Engineer: The target is a DNA-binding MarR family transcriptional regulator: MAAVSKTESPPPAAGGMAEPDPMPGSIGGLLQRAFVAITTYVERGLVQAGYDISPARAGNVMRNISPEGSTIVEIARAAGVSKQAISRQAEGLERLGYVVIETSDTDRRMRIVKPTKFGLASRYVVADLYEGIEARIEERVGTADLAAFKRVIDALQDIDAGSSRE

The starting nanobody, numbered sequentially, is: QLQLVESGGGLVQAGGSLRLSCTASGSVDNMGWFRQGPGKEREFVAYITGDDGSTYYADSVKGRFTISRDNAKNTLYLQMNSLKSEDTAVYYCAAEEKGNYGRRVWGKGTRVTVSS

Structure prediction before any mutation:
Amino acid sequence: MAAVSKTESPPPAAGGMAEPDPMPGSIGGLLQRAFVAITTYVERGLVQAGYDISPARAGNVMRNISPEGSTIVEIARAAGVSKQAISRQAEGLERLGYVVIETSDTDRRMRIVKPTKFGLASRYVVADLYEGIEARIEERVGTADLAAFKRVIDALQDIDAGSSRE
Amino acid sequence: QLQLVESGGGLVQAGGSLRLSCTASGSVDNMGWFRQGPGKEREFVAYITGDDGSTYYADSVKGRFTISRDNAKNTLYLQMNSLKSEDTAVYYCAAEEKGNYGRRVWGKGTRVTVSS
Repeated sequence: MAAVSKTESPPPAAGGMAEPDPMPGSIGGLLQRAFVAITTYVERGLVQAGYDISPARAGNVMRNISPEGSTIVEIARAAGVSKQAISRQAEGLERLGYVVIETSDTDRRMRIVKPTKFGLASRYVVADLYEGIEARIEERVGTADLAAFKRVIDALQDIDAGSSRE
Repeated sequence: QLQLVESGGGLVQAGGSLRLSCTASGSVDNMGWFRQGPGKEREFVAYITGDDGSTYYADSVKGRFTISRDNAKNTLYLQMNSLKSEDTAVYYCAAEEKGNYGRRVWGKGTRVTVSS
């Protein structure tokens, strides 16, 4: 929840902090809190739609697999976490019916994670939830500010591109 | 709205067989069976797709369980053969409601107890 609201009381006191938070409005802190808010909203919506998947636990796998399947190594690289973590997460999702884990016919040590049709169906629920999030944000801040925010997010993805290697 | 009613659970000796049924009150797409054993998390057992009838099974039940559906009766089945004590669980039917963005609906479950 952003600090901009019509009920502009002073921000909650920082009681309980021994020192001031040195980065209270930093981009890093804001992104982390926004990510938690969004994933919490999506998790509640998935539960209401009959799914038992947590974006915080399952997102590393579900955001990084292709419909035709992805190896554990590919998913781990894309998610930026260890192969051990991805393997455990994929096994949990398999127990819940969101993916299947297959062994390659040509290399029995290669594990391929493929979404089930049950798993793919949850993506449409998630897409609808994100459309709702954007509509709510647009109501609060307007179309122009939302578009500008998206441009900033795009620029952040490129923060290291090219400039450090000129 | 959409309701799923399971039946066919009961007490059976190890090595025996049971057939579970699940009748849907409305239009469904993909359907499946899940189970929850004592002190365990709910786990996937089998599913069958609504578009082409493809089937998928958990490794623990492959070769012993067969999922099928009768679209005329709007009913999902699970034929369970060569039952083991570890198959003891409450079995739940799940289905995705047609035309409702993949919303998944669950039945209340039917208990299967496999005695040794």

Analyst: All structures and binding outcomes here are predictions, with no measurements behind them.

Engineer: What do the binder swaps N30D+E96R do to complex formation?

Analyst: Complex formation is predicted to be disfavoured. They add a negative charge in CDR1 and reverse one in CDR3. Neither the start nor the variant docks reliably, so contacts cannot explain the drop.

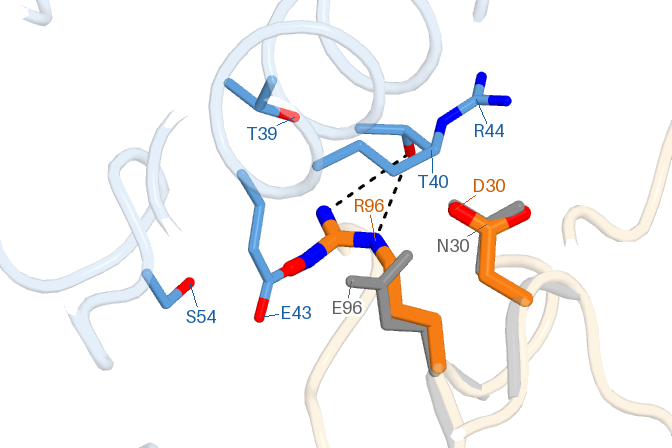
N30D+E96R near target T39, T40, E43, R44 and S54, with the old binder overlaid on the new pose; old side chains are gray, new ones orange and target residues blue. Only one of the repeated predictions is pictured each time, with dashes for its possible hydrogen bonds; the text follows the consensus of the predictions, so the two can differ.

Engineer: How does G32F fare against the incumbent, still the starting design?

Analyst: It is predicted to fare worse. A bulky ring replaces glycine just after CDR1, with no dependable pose to show its effect.

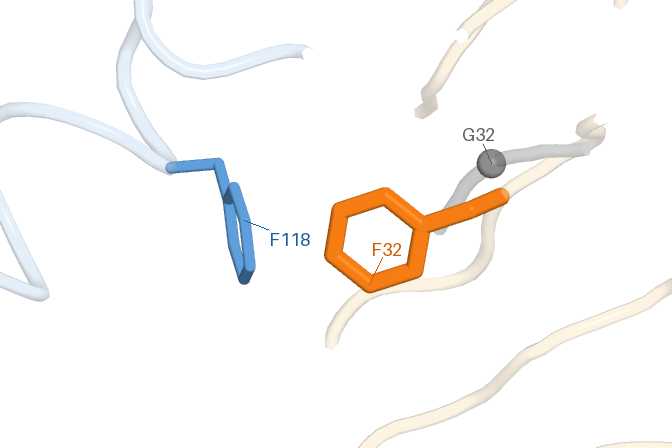
G32F near target F118.

Engineer: True or false: E96L would favour binding.

Analyst: False; it is expected to disfavour binding. CDR3 trades an acid for a hydrophobic side chain, and the binder's placement stays uncertain.

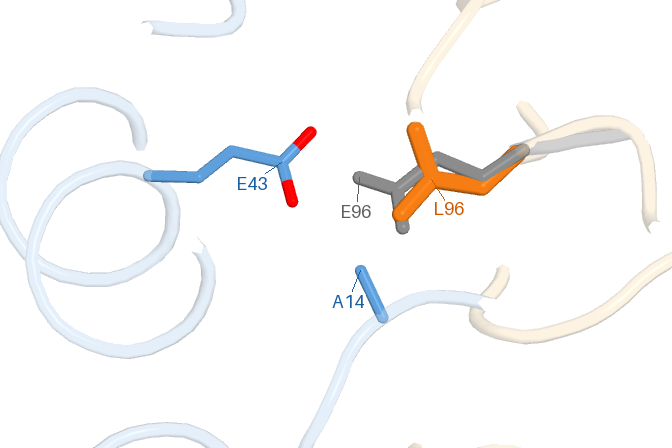
E96L near target A14 and E43, with the old binder overlaid.

Engineer: Does G32R raise, lower or preserve binding?

Analyst: It lowers predicted binding. Arginine and phenylalanine both lose to glycine, so room may be limited here, though no trustworthy contacts confirm that.

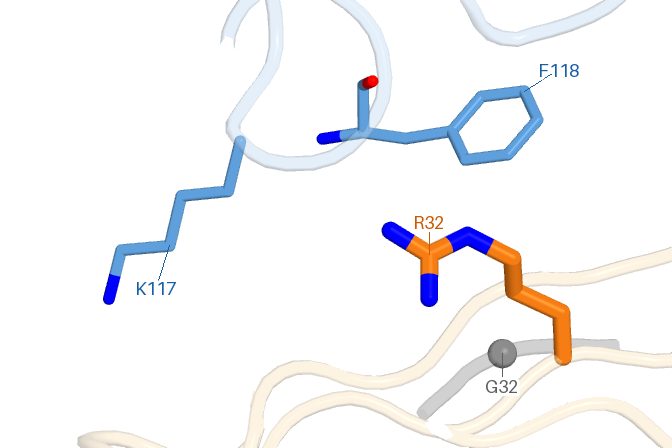
G32R near target K117 and F118.

Engineer: Weaker or stronger with D51W?

Analyst: Weaker, by prediction. A large aromatic replaces an acid in CDR2, and the binder still finds no convincing site.

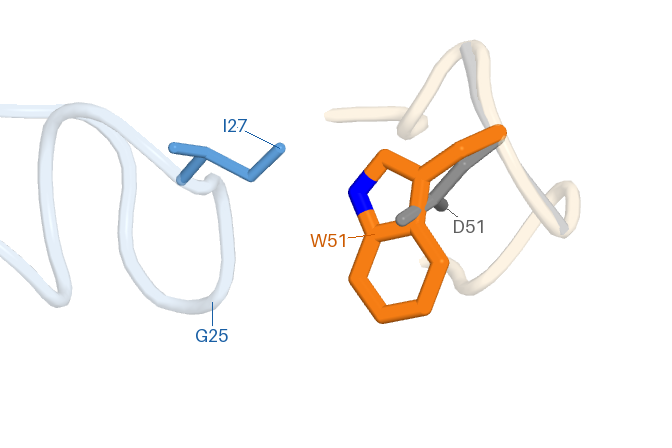
D51W near target G25 and I27, with the old binder overlaid.

Engineer: Does N30T improve affinity?

Analyst: No, computed affinity drops. The CDR1 amide becomes a branched side chain with a hydroxyl, but the docking is too uncertain to give a reason.

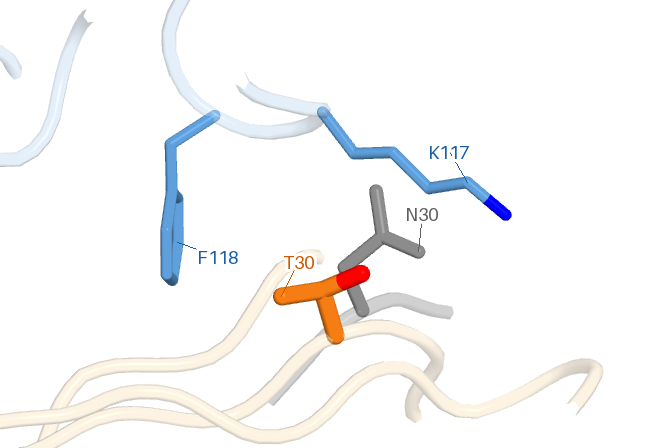
N30T near target K117 and F118.

Engineer: What does N30V do to complex formation?

Analyst: It is predicted to disfavour it. Valine has threonine's shape without the hydroxyl, and it also leaves the pose unresolved.

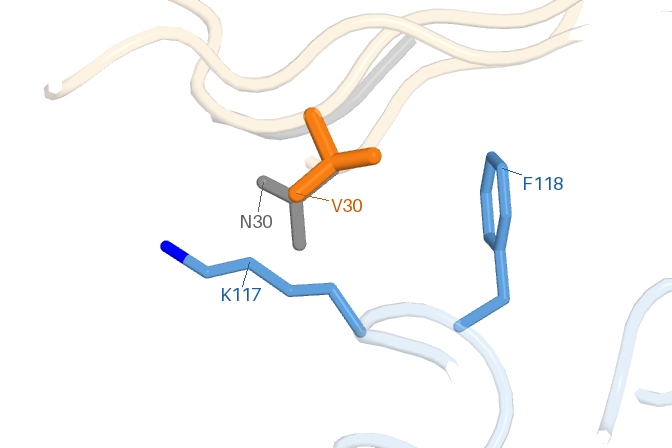
N30V near target K117 and F118.

Engineer: How does N30S compare with the incumbent?

Analyst: It fares worse in the prediction. Serine is smaller than asparagine and still polar, but again there is no reliable interface to interpret.

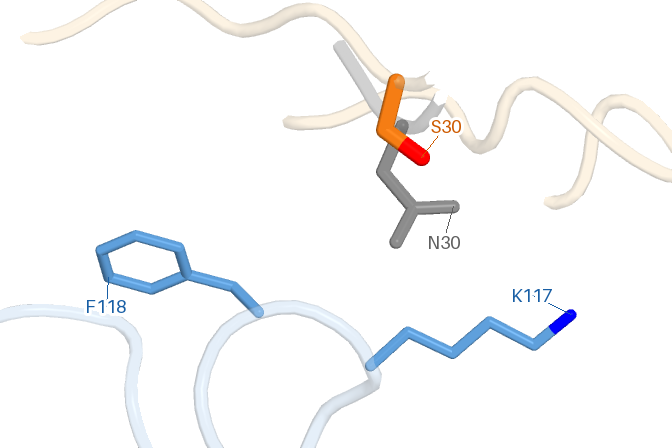
N30S near target K117 and F118.

Engineer: True or false: Y47I would favour binding.

Analyst: False; modelled binding suffers. The swap removes a ring and hydroxyl at the edge of CDR2, and neither design is placed well enough to say what they touch.

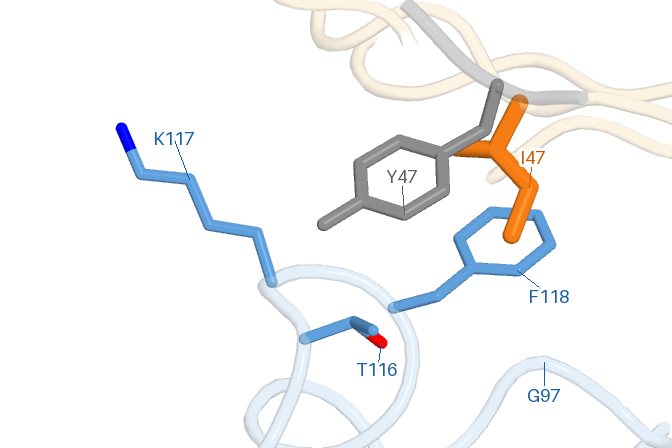
Y47I near target G97, T116, K117 and F118.

Engineer: Does E96F raise, lower or preserve binding?

Analyst: It is expected to lower it. Like leucine, phenylalanine makes CDR3 more hydrophobic without settling this binder on a site.

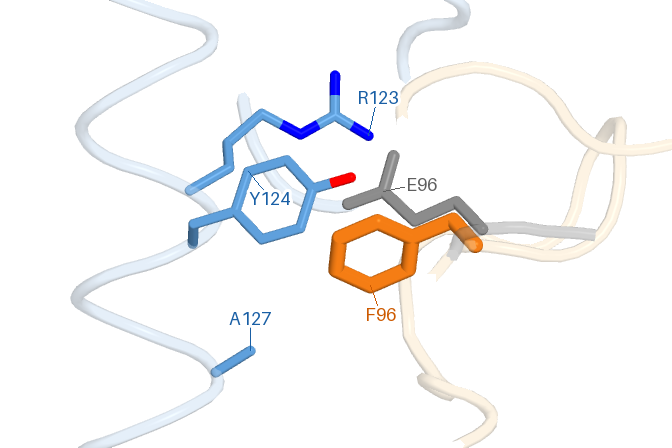
E96F near target R123, Y124 and A127, with the old binder overlaid.

Engineer: Weaker or stronger with D51S+R104H?

Analyst: Weaker, as computed. CDR2 loses an acid and CDR3 an arginine. Their effects cannot be separated, and the pose remains doubtful. The start is still the incumbent.

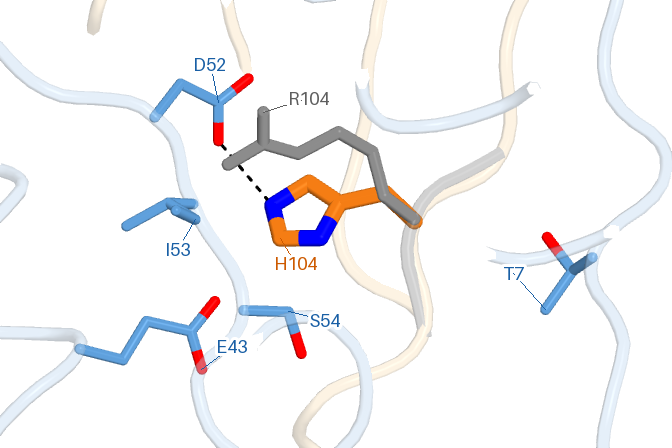
R104H near target T7, E43, D52, I53 and S54, with the old binder overlaid.

Engineer: Does T49D+R104L improve affinity?

Analyst: Yes, predicted affinity improves, and both swaps carry forward. A credible pose appears where there was none. In CDR2, binder D49 forms a salt bridge with target K117. In CDR3, L104 packs against target G50, Y51 and F118, and its backbone hydrogen-bonds to that of target A49.

An acid complements the lysine, and leucine plausibly suits the aromatic patch better than charged arginine. The backbone bond needs no particular side chain, though leucine may help position it. Since the swaps arrive together, neither gets sole credit.

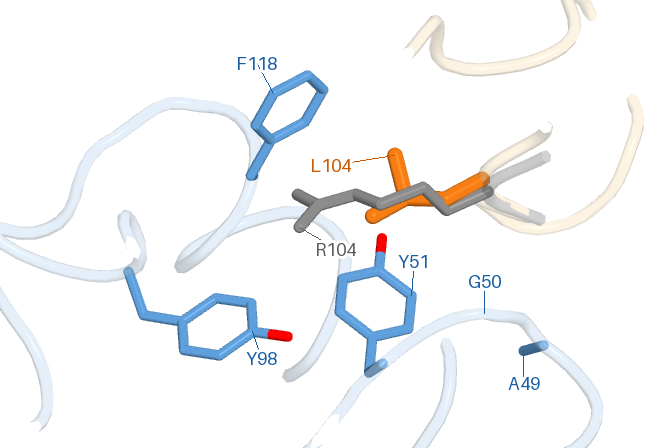
R104L near target A49, G50, Y51, Y98 and F118.

Engineer: On this incumbent, what does N30T do to complex formation?

Analyst: Complex formation is predicted to be favoured, so T30 stays. Both asparagine and threonine rest against target K117 and F118. Threonine's methyl may fit the lysine's hydrocarbon stem and the ring better, but the unchanged partners do not establish that. Binder E41 also comes close to target D52, a potentially repulsive pairing.

The same swap loses on the starting design, which suggests that it helps only once the binder sits at this site.

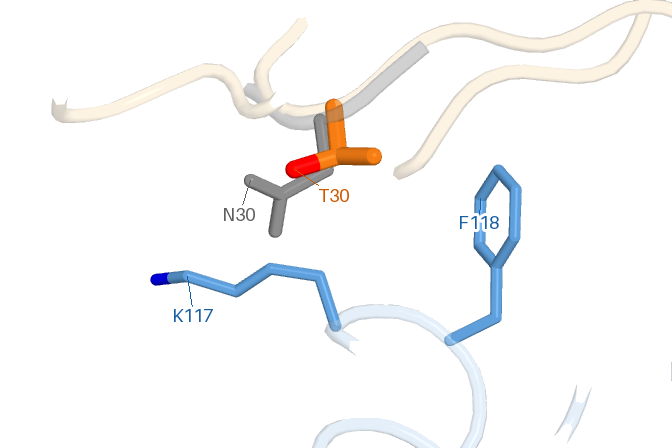
N30T beside target K117 and F118.

Engineer: How does Y47T+L104T fare against the incumbent?

Analyst: It is predicted to fare far worse. In the incumbent, Y47 lies against target T116, K117 and F118 and hydrogen-bonds to the K117 backbone, while L104 covers target G50, Y51 and F118. With threonine at both positions, the binder no longer has a dependable pose. The shorter, polar side chains probably cannot cover the surface around F118, though either swap could account for most of the loss.

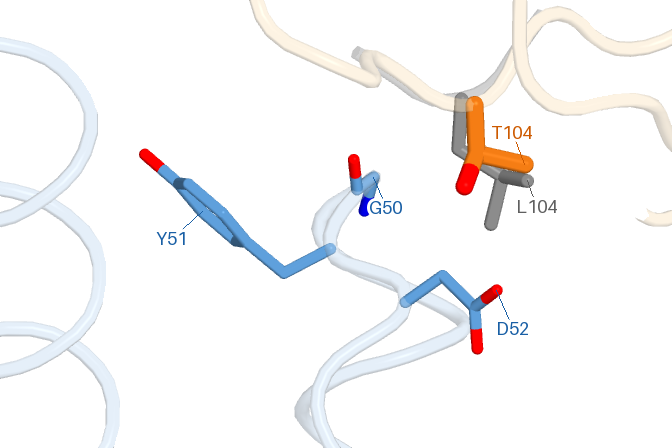
L104T near target G50, Y51 and D52, with the old binder overlaid.

Engineer: True or false: on the current incumbent, E96L would favour binding.

Analyst: True, by prediction, and it carries forward. Binder E96 only grazes target F118 and A121, whereas leucine packs against both and against K117. A nonpolar side chain likely suits this patch better than a carboxylate, which is costly to bury.

Elsewhere, binder E41 is no longer close to target D52, which may help, while binder Y47 gives up its hydrogen bond and packing with K117. As with N30T, the benefit seems to require an established pose, since E96L hurts the starting design.

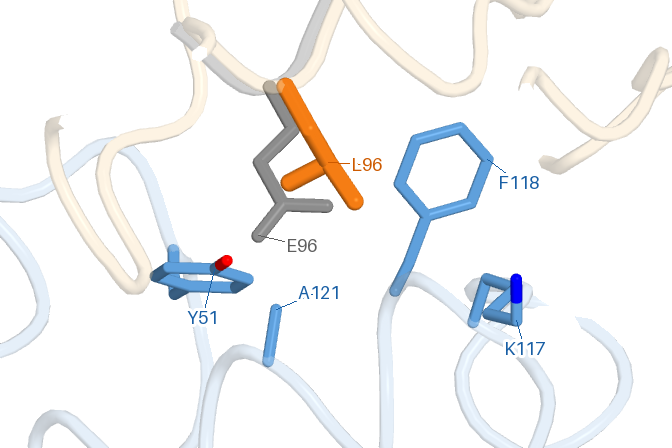
E96L near target Y51, K117, F118 and A121.

Engineer: Does R103L raise, lower or preserve binding?

Analyst: It roughly preserves predicted binding, and the incumbent stays. In CDR3, R103 hydrogen-bonds to the backbone of target Q48. Leucine exchanges that bond for packing against target A49, and the effects may cancel.

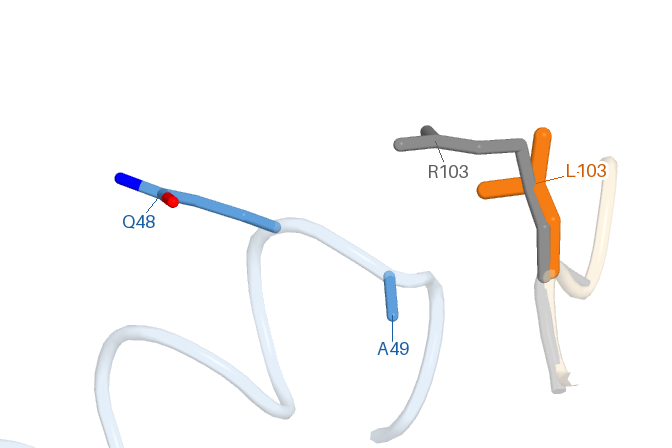
R103L near target Q48 and A49.

Engineer: Weaker or stronger with R103K?

Analyst: Neither; modelled binding is about the same, so R103 remains. Lysine keeps the positive charge and the bond to target Q48, and adds contact with A49 for no clear gain. This position appears tolerant.

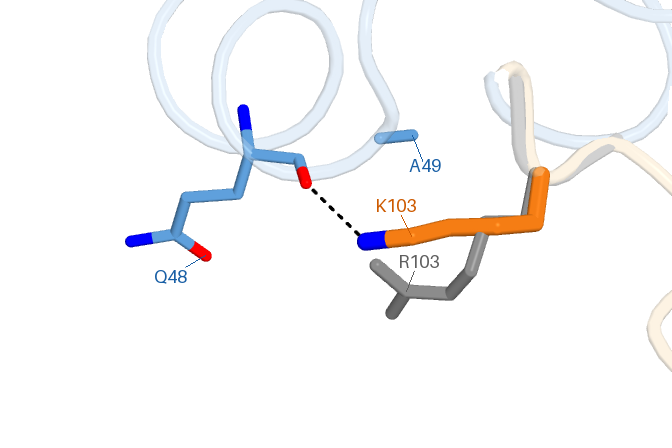
R103K near target Q48 and A49.

Engineer: Does T30W+Y56M improve affinity?

Analyst: No, predicted affinity drops sharply. Binder W30 still meets target K117 and F118, and M56, just past CDR2, touches target V100 as the tyrosine does. However, binder Y47 and L96 both lose their packing against F118. The bulky tryptophan may crowd them off that ring, although Y56M could also contribute. A swap can keep its own partners while the surrounding interface deteriorates.

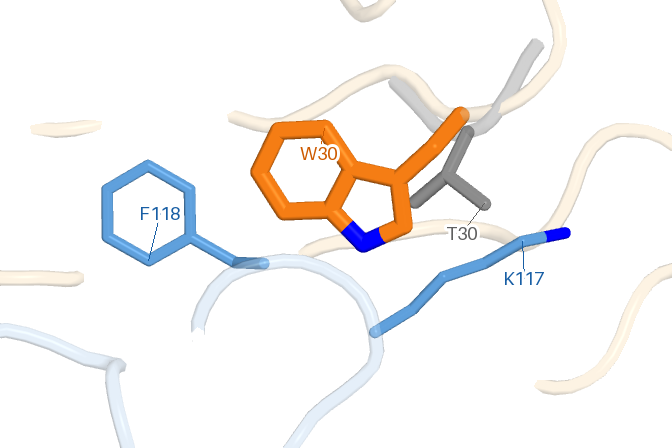
T30W near target K117 and F118.

Engineer: Which design comes out best overall?

Analyst: The variant with N30T+T49D+E96L+R104L, predicted to bind far better than the start, with moderate confidence in its interface: QLQLVESGGGLVQAGGSLRLSCTASGSVDTMGWFRQGPGKEREFVAYIDGDDGSTYYADSVKGRFTISRDNAKNTLYLQMNSLKSEDTAVYYCAALEKGNYGRLVWGKGTRVTVSS

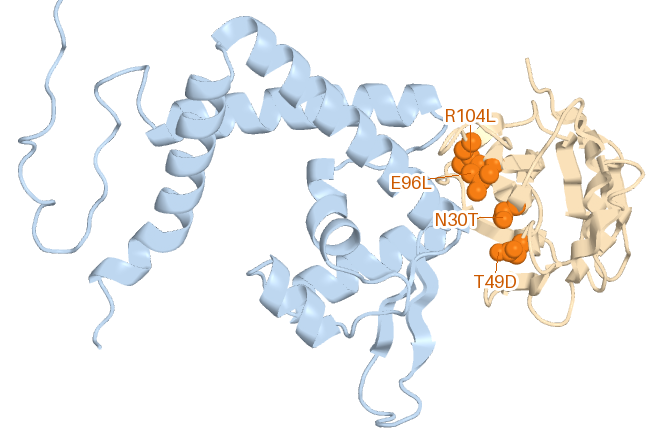
The final complex, with the target pale blue, the binder pale orange and the side chains changed from the start as orange spheres.

Engineer: What does this target want from a binder?

Analyst: The predictions favour nonpolar packing around target F118 and acids beside target K117. Binder T30, F34, Y47, L96 and L104 gather around F118, while binder D49 and D51 form salt bridges with K117. That suggests a compact side chain at 30, aromatics at 34 and 47, leucines at 96 and 104, and aspartates at 49 and 51.

The target's backbone matters too. Binder G102, R103, L104 and W106 hydrogen-bond along target Q48 to Y51, with position 103 also accepting lysine or leucine. Binder F44 makes a backbone bond with target R95 and lies against G97, and binder Y56 covers target V100.

The predictions argue against shrinking 47 and 104 together to threonine, against pairing tryptophan at 30 with methionine at 56 and, at least in the starting design, against bulk at 32. They also favour revisiting rejected swaps once a pose is established, since N30T and E96L help only after T49D+R104L.